Designing a minibinder against an SRPBCC domain

The chemical problem at this site is to cover exposed nonpolar side chains, spread over loops, a strand and a helical stretch, while accommodating the backbone groups and charges among them. The target is an SRPBCC domain-containing protein from Pseudomonadota, and the binder is a helical chain of 75 residues. All structures here are computed, and every verdict on binding is a prediction drawn from them rather than a measurement.

Target sequence: MSEPHQNAFVIVREFSRPLAAVWKAWSDAGELQQWWGPKGCTIDVHRLEFQPGGIFHYSMNFPGAPAMWGRFNYRDIVAPQRIVWLNSFSNEQGGITRAPFAEACPLEIENTATFDGQGDRTTVTVRAVPFGATAAEVAFFQALKPSMVDGYGGTLDRLEAHLK

Starting binder: SRERRLRRAAERLYRLLERVLERRGEPPPPDFPRSMFESLLGQDLEEAVDLAAGFARAYGPGSPEVEAEIEEARA

Backbone model:
Amino acid sequence: MSEPHQNAFVIVREFSRPLAAVWKAWSDAGELQQWWGPKGCTIDVHRLEFQPGGIFHYSMNFPGAPAMWGRFNYRDIVAPQRIVWLNSFSNEQGGITRAPFAEACPLEIENTATFDGQGDRTTVTVRAVPFGATAAEVAFFQALKPSMVDGYGGTLDRLEAHLK
Amino acid sequence: SRERRLRRAAERLYRLLERVLERRGEPPPPDFPRSMFESLLGQDLEEAVDLAAGFARAYGPGSPEVEAEIEEARA
Repeated sequence: MSEPHQNAFVIVREFSRPLAAVWKAWSDAGELQQWWGPKGCTIDVHRLEFQPGGIFHYSMNFPGAPAMWGRFNYRDIVAPQRIVWLNSFSNEQGGITRAPFAEACPLEIENTATFDGQGDRTTVTVRAVPFGATAAEVAFFQALKPSMVDGYGGTLDRLEAHLK
Repeated sequence: SRERRLRRAAERLYRLLERVLERRGEPPPPDFPRSMFESLLGQDLEEAVDLAAGFARAYGPGSPEVEAEIEEARA
């Protein structure tokens, strides 16, 4: 069951590229390899099944740390306007795991990206909420919302640089 | 106070992460771990302690020194 709207994190960014180019950046393995992930990491795309029920499975490499793994489980895709996915940490086999550094982090976060093209510009809105989370996990998410400006914002900065 | 003690523990543990990286000749942590830590430090000191410990373990897995310092900071 989804959490109330007050639990949501929302970020909006405009890109100086047409809808098709921005959509490709989110839907193509070679593209995601170039930009996905937090600032300071490189990723390797291990699997991309860009369809409802499909999996995006990737490793994240941070200087000085063992690799961490992440995954999307795509819930819905309405090309080229909307993507809904559950994001979690992962093991190397693609299974869901908890965040290795924080037990209170929700196991899964539901993300919705929407894409609005106007000529040679595209506005992307990403909305994130805890999915199936305990009260403690919701509280943890709320306490981290200020940092999500940097986390999601940093990833979208990487997208902007990629699209230039 | 308990608040002051928790803040000191959290900051000590975040410095532990920085020292682990420094001893290995690695760059300091990226901005994102710092941003997460600062967000919790302003809102939930117990979770800030737990987060800082979690980062230190993630960067120094299996280190008895890291575990000993976490135990001392939480005492």

Each design edits the incumbent, the best binder so far, and is compared with it. Edited residues belong to the binder, and the residues they touch belong to the target.

We begin with phenylalanine in place of Ala58, which grazes the target's Pro66, and alanine in place of Glu72, which has no steady contact. Predicted affinity increases, and this becomes the incumbent. Phe58 lies against Pro66, Met68 and Pro100, while the binder's Phe32 gains Phe62 and Met68. The ring probably covers nonpolar surface beyond alanine's reach, though neither edit is tested alone.

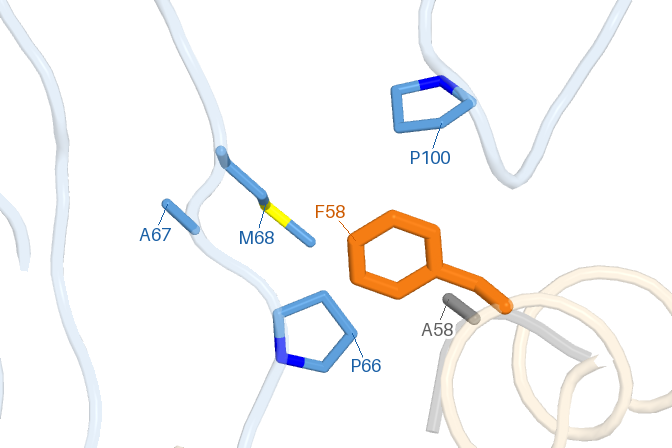
Phenylalanine in place of Ala58 near target Pro66, Met68 and Pro100, with the old side chain gray, the new orange and the target blue. In every panel, a dashed line is a polar contact in that particular model; the discussion ignores those that don't recur across predictions.

Next comes alanine in place of Ser39, which hydrogen-bonds to the backbone of Ala143 and touches Leu144, with isoleucine in place of Glu47, which rests on Phe140. The pair is predicted to be harmful. Ile47 keeps Phe140, while Ala39 loses the bond and only brushes the target. Which edit is responsible remains open.

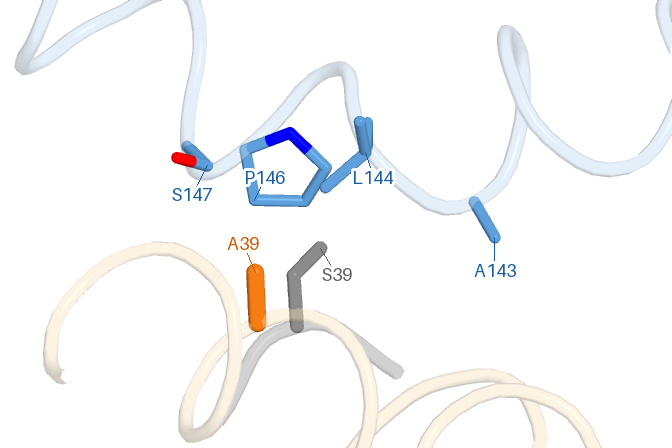
Alanine in place of Ser39, near target Ala143, Pro146 and Ser147.

Consider glutamate in place of Ser35, a hydrogen-bond partner of the target's Asp150. Predicted affinity increases, and the edit is kept. Glu35 lies against Asp150, pairing like charges, so the local chemistry does not explain the gain. Contacts added elsewhere, including binder Phe32 on target Phe101, may contribute.

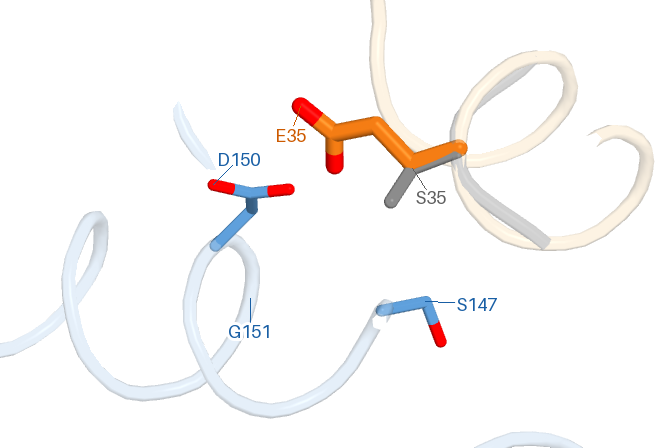
Glutamate in place of Ser35, near target Ser147 and Asp150.

Now take aspartate in place of Glu26, which touches Gly64; phenylalanine in place of Glu47, on Phe140; and leucine in place of Phe58, on Ala65, Pro66, Met68 and Pro100. Predicted affinity decreases sharply, and no reliable binding arrangement emerges. Losing the ring at 58 is one plausible cause.

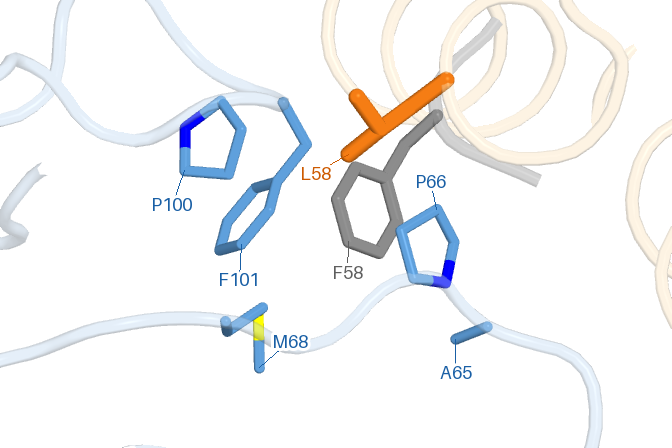
Leucine in place of Phe58, overlaid on the incumbent's pose near target Pro66, Met68 and Pro100.

Another design has glutamate in place of Asp31, which makes no lasting contact. This is predicted to be harmful. Glu31 forms a salt bridge with the target's Lys39, but binder Phe32 leaves Phe101, and binder Leu21 and Glu26 leave Gly64. Reaching the lysine may cost more packing than it repays.

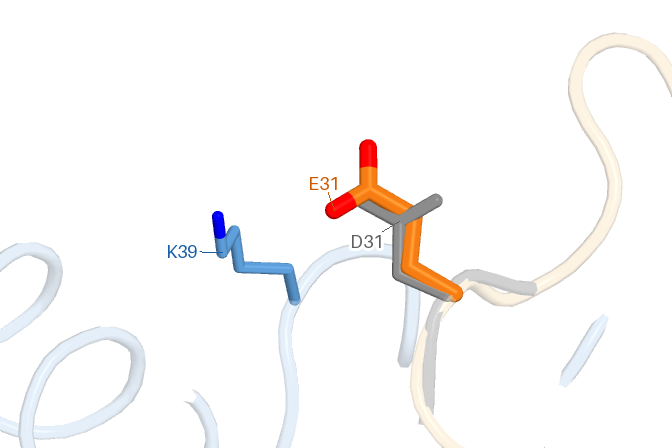
Glutamate in place of Asp31, with target Lys39.

We then try leucine in place of Pro29, which has no steady partner; valine in place of Leu40, on Phe140, Ala143 and Leu144; and phenylalanine in place of Glu47, on Phe140. The set is predicted to be helpful, and all three edits pass to the new incumbent. Leu29 stays clear of the target, Val40 gives up Phe140, and Phe47 spans Ala104, Ala139 and Phe140. Binder Ser39 adds a backbone hydrogen bond to Ser147. A ring plausibly suits this nonpolar patch better than a carboxylate, with valine perhaps making room.

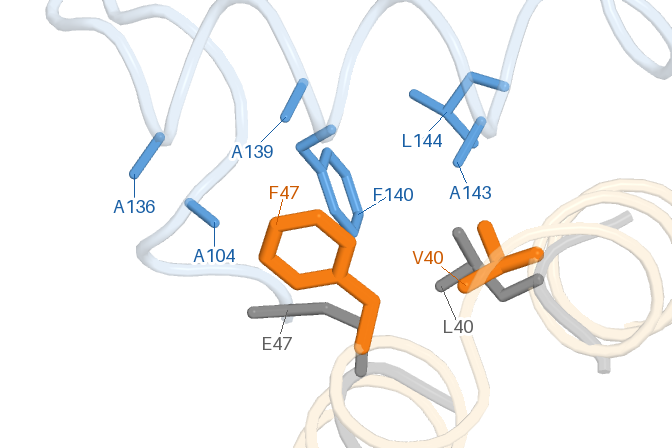
Valine in place of Leu40 and phenylalanine in place of Glu47, near target Ala104, Ala139, Phe140 and Leu144.

The next design has glycine in place of Pro27, on Pro63 and Gly64; tyrosine in place of Ser39, bonded to the backbone of Ala143 and Ser147; and tyrosine in place of Phe47, on its nonpolar patch. Predicted affinity decreases steeply, leaving no dependable model of the complex. A looser loop, crowding at 39 or a buried hydroxyl at 47 could each contribute.

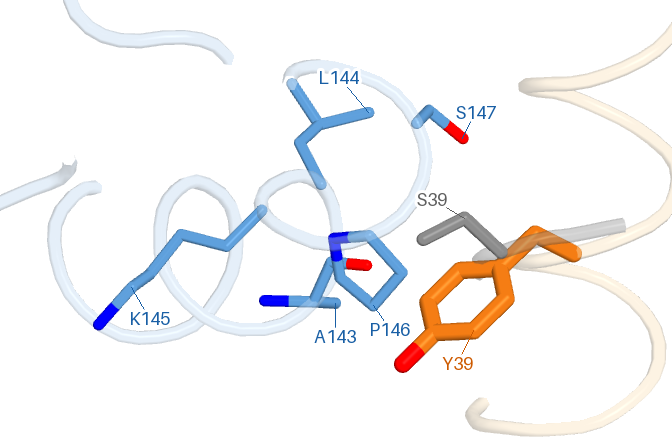
Tyrosine in place of Ser39, near target Ala143, Pro146 and Ser147.

Suppose we put leucine in place of Met36, on Phe101 and Leu144; leucine in place of Val40, on Ala143 and Leu144; and tyrosine in place of Phe58, on Pro66, Met68, Pro100 and Phe101. Predicted affinity decreases. Leu40 trades Leu144 for Phe140, Tyr58 loses Pro66, and both Leu36 and Tyr58 miss Phe101, suggesting a poorer nonpolar fit.

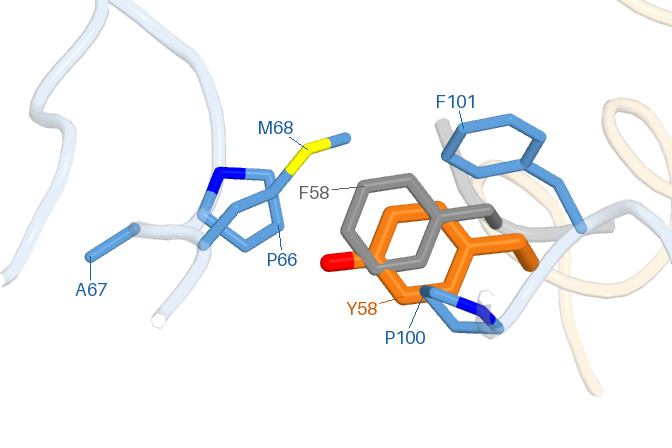
Tyrosine in place of Phe58, near target Pro66, Met68, Pro100 and Phe101.

Now come glutamate in place of Pro27, on Pro63 and Gly64; glutamate in place of Asp31, without a steady contact; and phenylalanine in place of Tyr59, on Ala65 and Pro66. They are predicted to be harmless but no improvement, so the incumbent stays. Glu27 keeps Pro63, Phe59 keeps Ala65, and Glu31 merely grazes target Lys39. These peripheral positions seem to allow some variation.

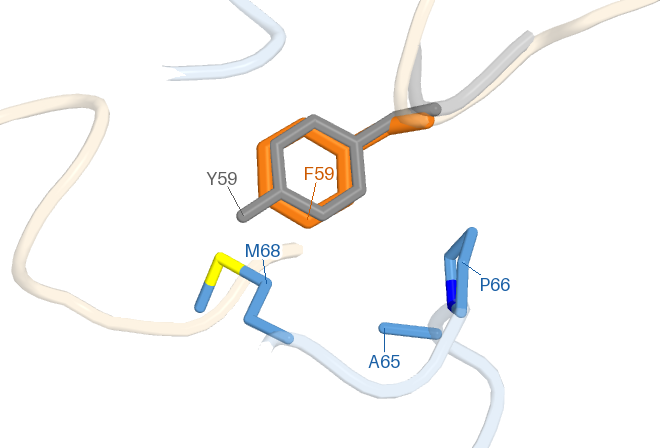
Phenylalanine in place of Tyr59, near target Ala65 and Pro66.

Take glutamate in place of Pro30, on Phe62; histidine in place of Ser39, the backbone partner of Ala143 and Ser147; and leucine in place of Phe55, on Phe101. The combination is predicted to be very harmful. Glu30 and Leu55 keep their partners, and His39 bonds to Asp150 instead of the backbone. Binder Phe32 loses Phe62, Met68 and Phe101, which may account for much of the cost.

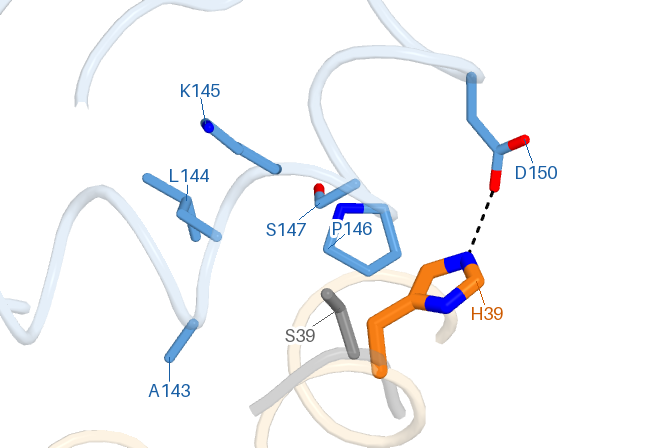
Histidine in place of Ser39, near target Pro146, Ser147 and Asp150.

We again try glutamate in place of Pro30, on Phe62, now with isoleucine in place of Phe47 and leucine in place of Phe58, each on its nonpolar patch. Predicted affinity decreases greatly. Ile47 trades Ala104 for Ala143, Leu58 loses Pro66 and Met68, and binder Tyr59 loses Ala65 and Pro66. Branched chains probably cover these patches less well than rings, though the charge beside Phe62 may also matter.

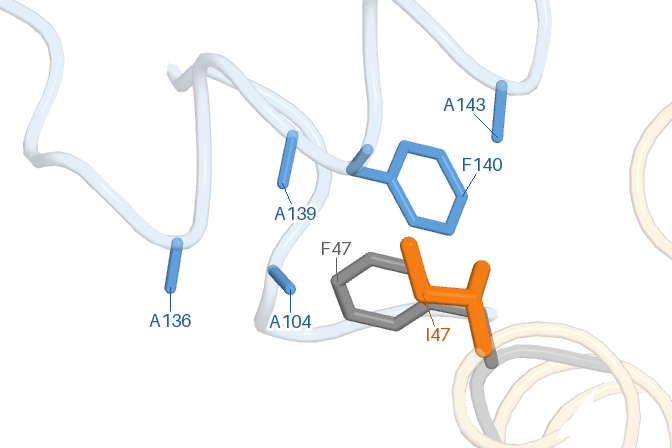
Isoleucine in place of Phe47, near target Ala104, Ala139, Phe140 and Ala143.

Another design puts serine in place of Glu35, beside Asp150, and tyrosine in place of Phe58, on Pro66, Met68, Pro100 and Phe101. Predicted affinity barely moves, and the incumbent stands. Ser35 recovers its hydrogen bond, while Tyr58 keeps every partner but Met68. Either ring appears workable here.

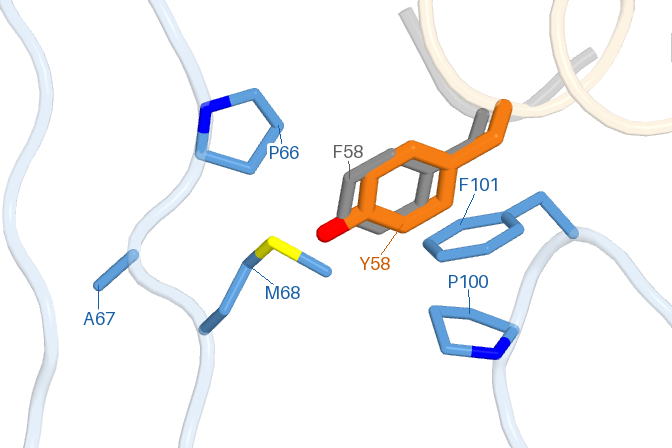
Tyrosine in place of Phe58, beside target Pro66, Met68, Pro100 and Phe101.

Consider glutamate in place of Leu51, which skims Phe101, Ala102 and Phe140; isoleucine in place of Phe55, on Phe101; and proline in place of Phe58, on its four partners. Predicted affinity decreases drastically, with no trustworthy placement of the binder. A charge facing nonpolar surface, two lost rings and a proline within a helix are all plausible liabilities.

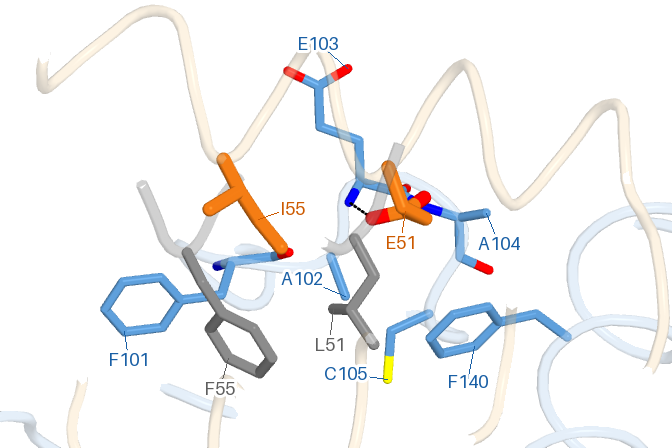
Glutamate in place of Leu51 and isoleucine in place of Phe55, near target Phe101, Ala102 and Phe140.

Next we put aspartate in place of Glu35, beside Asp150, and alanine in place of Ser39, bonded to Ala143 and Ser147. The pair is predicted to be harmless, without displacing the incumbent. Asp35 remains near the like charge, and Ala39 rests against Pro146 and Ser147. Small size may therefore matter more at 39 than hydrogen bonding.

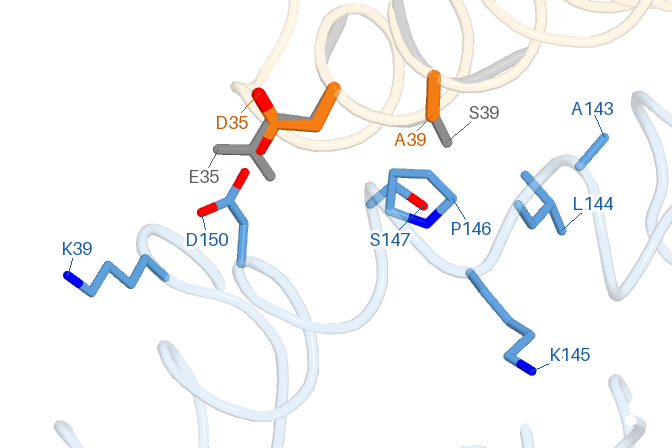
Alanine in place of Ser39 and aspartate in place of Glu35, near target Pro146, Ser147 and Asp150.

Now take threonine in place of Glu26, which grazes Gly64; leucine in place of Pro30, on Phe62; and tryptophan in place of Phe55, on Phe101. Predicted affinity decreases. Thr26 makes only glancing contacts and Leu30 keeps Phe62. Trp55 adds Met68, but binder Phe32 loses both Met68 and Phe62, so the larger ring may displace its neighbor.

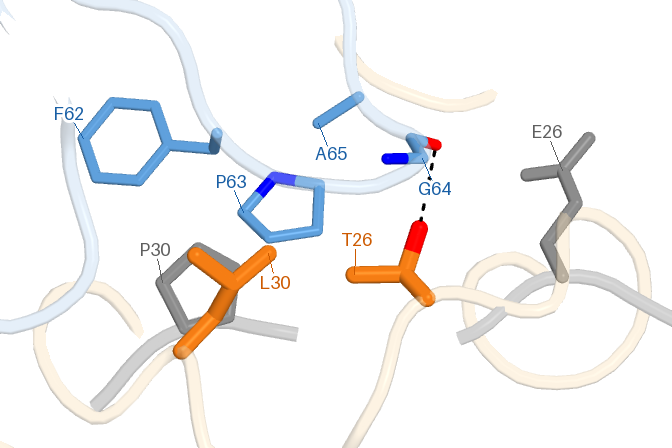
Leucine in place of Pro30 and threonine in place of Glu26, near target Phe62, Pro63 and Gly64.

Consider leucine alone in place of Met36, which lies on Phe101 and Leu144. The edit is predicted to be harmful. Leu36 keeps both partners, but binder Val40 loses Leu144 and binder Phe58 loses Phe101. Flexible, unbranched methionine probably lets its neighbors settle more closely.

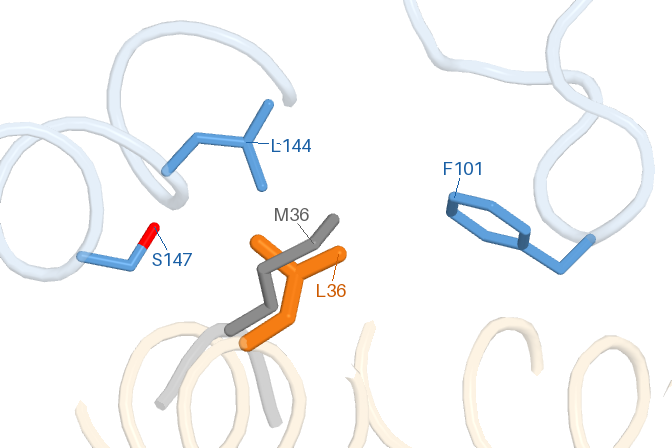
Leucine in place of Met36, near target Phe101 and Leu144.

The best design overall is the sixth, which differs from the start by Leu29, Glu35, Val40, Phe47, Phe58 and Ala72. Its predicted affinity is far higher, and its interface is modelled with confidence.

Final binder: SRERRLRRAAERLYRLLERVLERRGEPPLPDFPREMFESVLGQDLEFAVDLAAGFARFYGPGSPEVEAEIEAARA

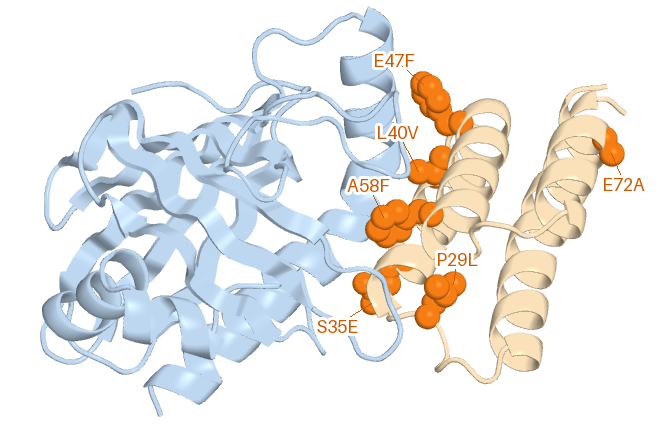
The final complex, with the target pale blue, the binder pale orange and the changed side chains as orange spheres.

The predictions favor broad nonpolar coverage of this target. That means an aromatic ring at binder position 58, over target Pro66 and Pro100, and phenylalanine at 47, over Ala104, Ala139 and Phe140. Binder Phe32, Met36 and Phe55 gather around target Phe101, with Val40 on Ala143 and Leu144, and Pro30 on Phe62. Position 39 suits a small side chain, and 35 accepts a polar one, with glutamate favored over serine when changed alone.

The predictions disfavor leucine at 36 and chasing the target's Lys39 at the expense of packing. On evidence from combined edits, they also argue against bulk at binder position 39, losing the rings at 47 and 58, replacing Pro30 or Phe55, and putting charge or proline into the nonpolar helical face.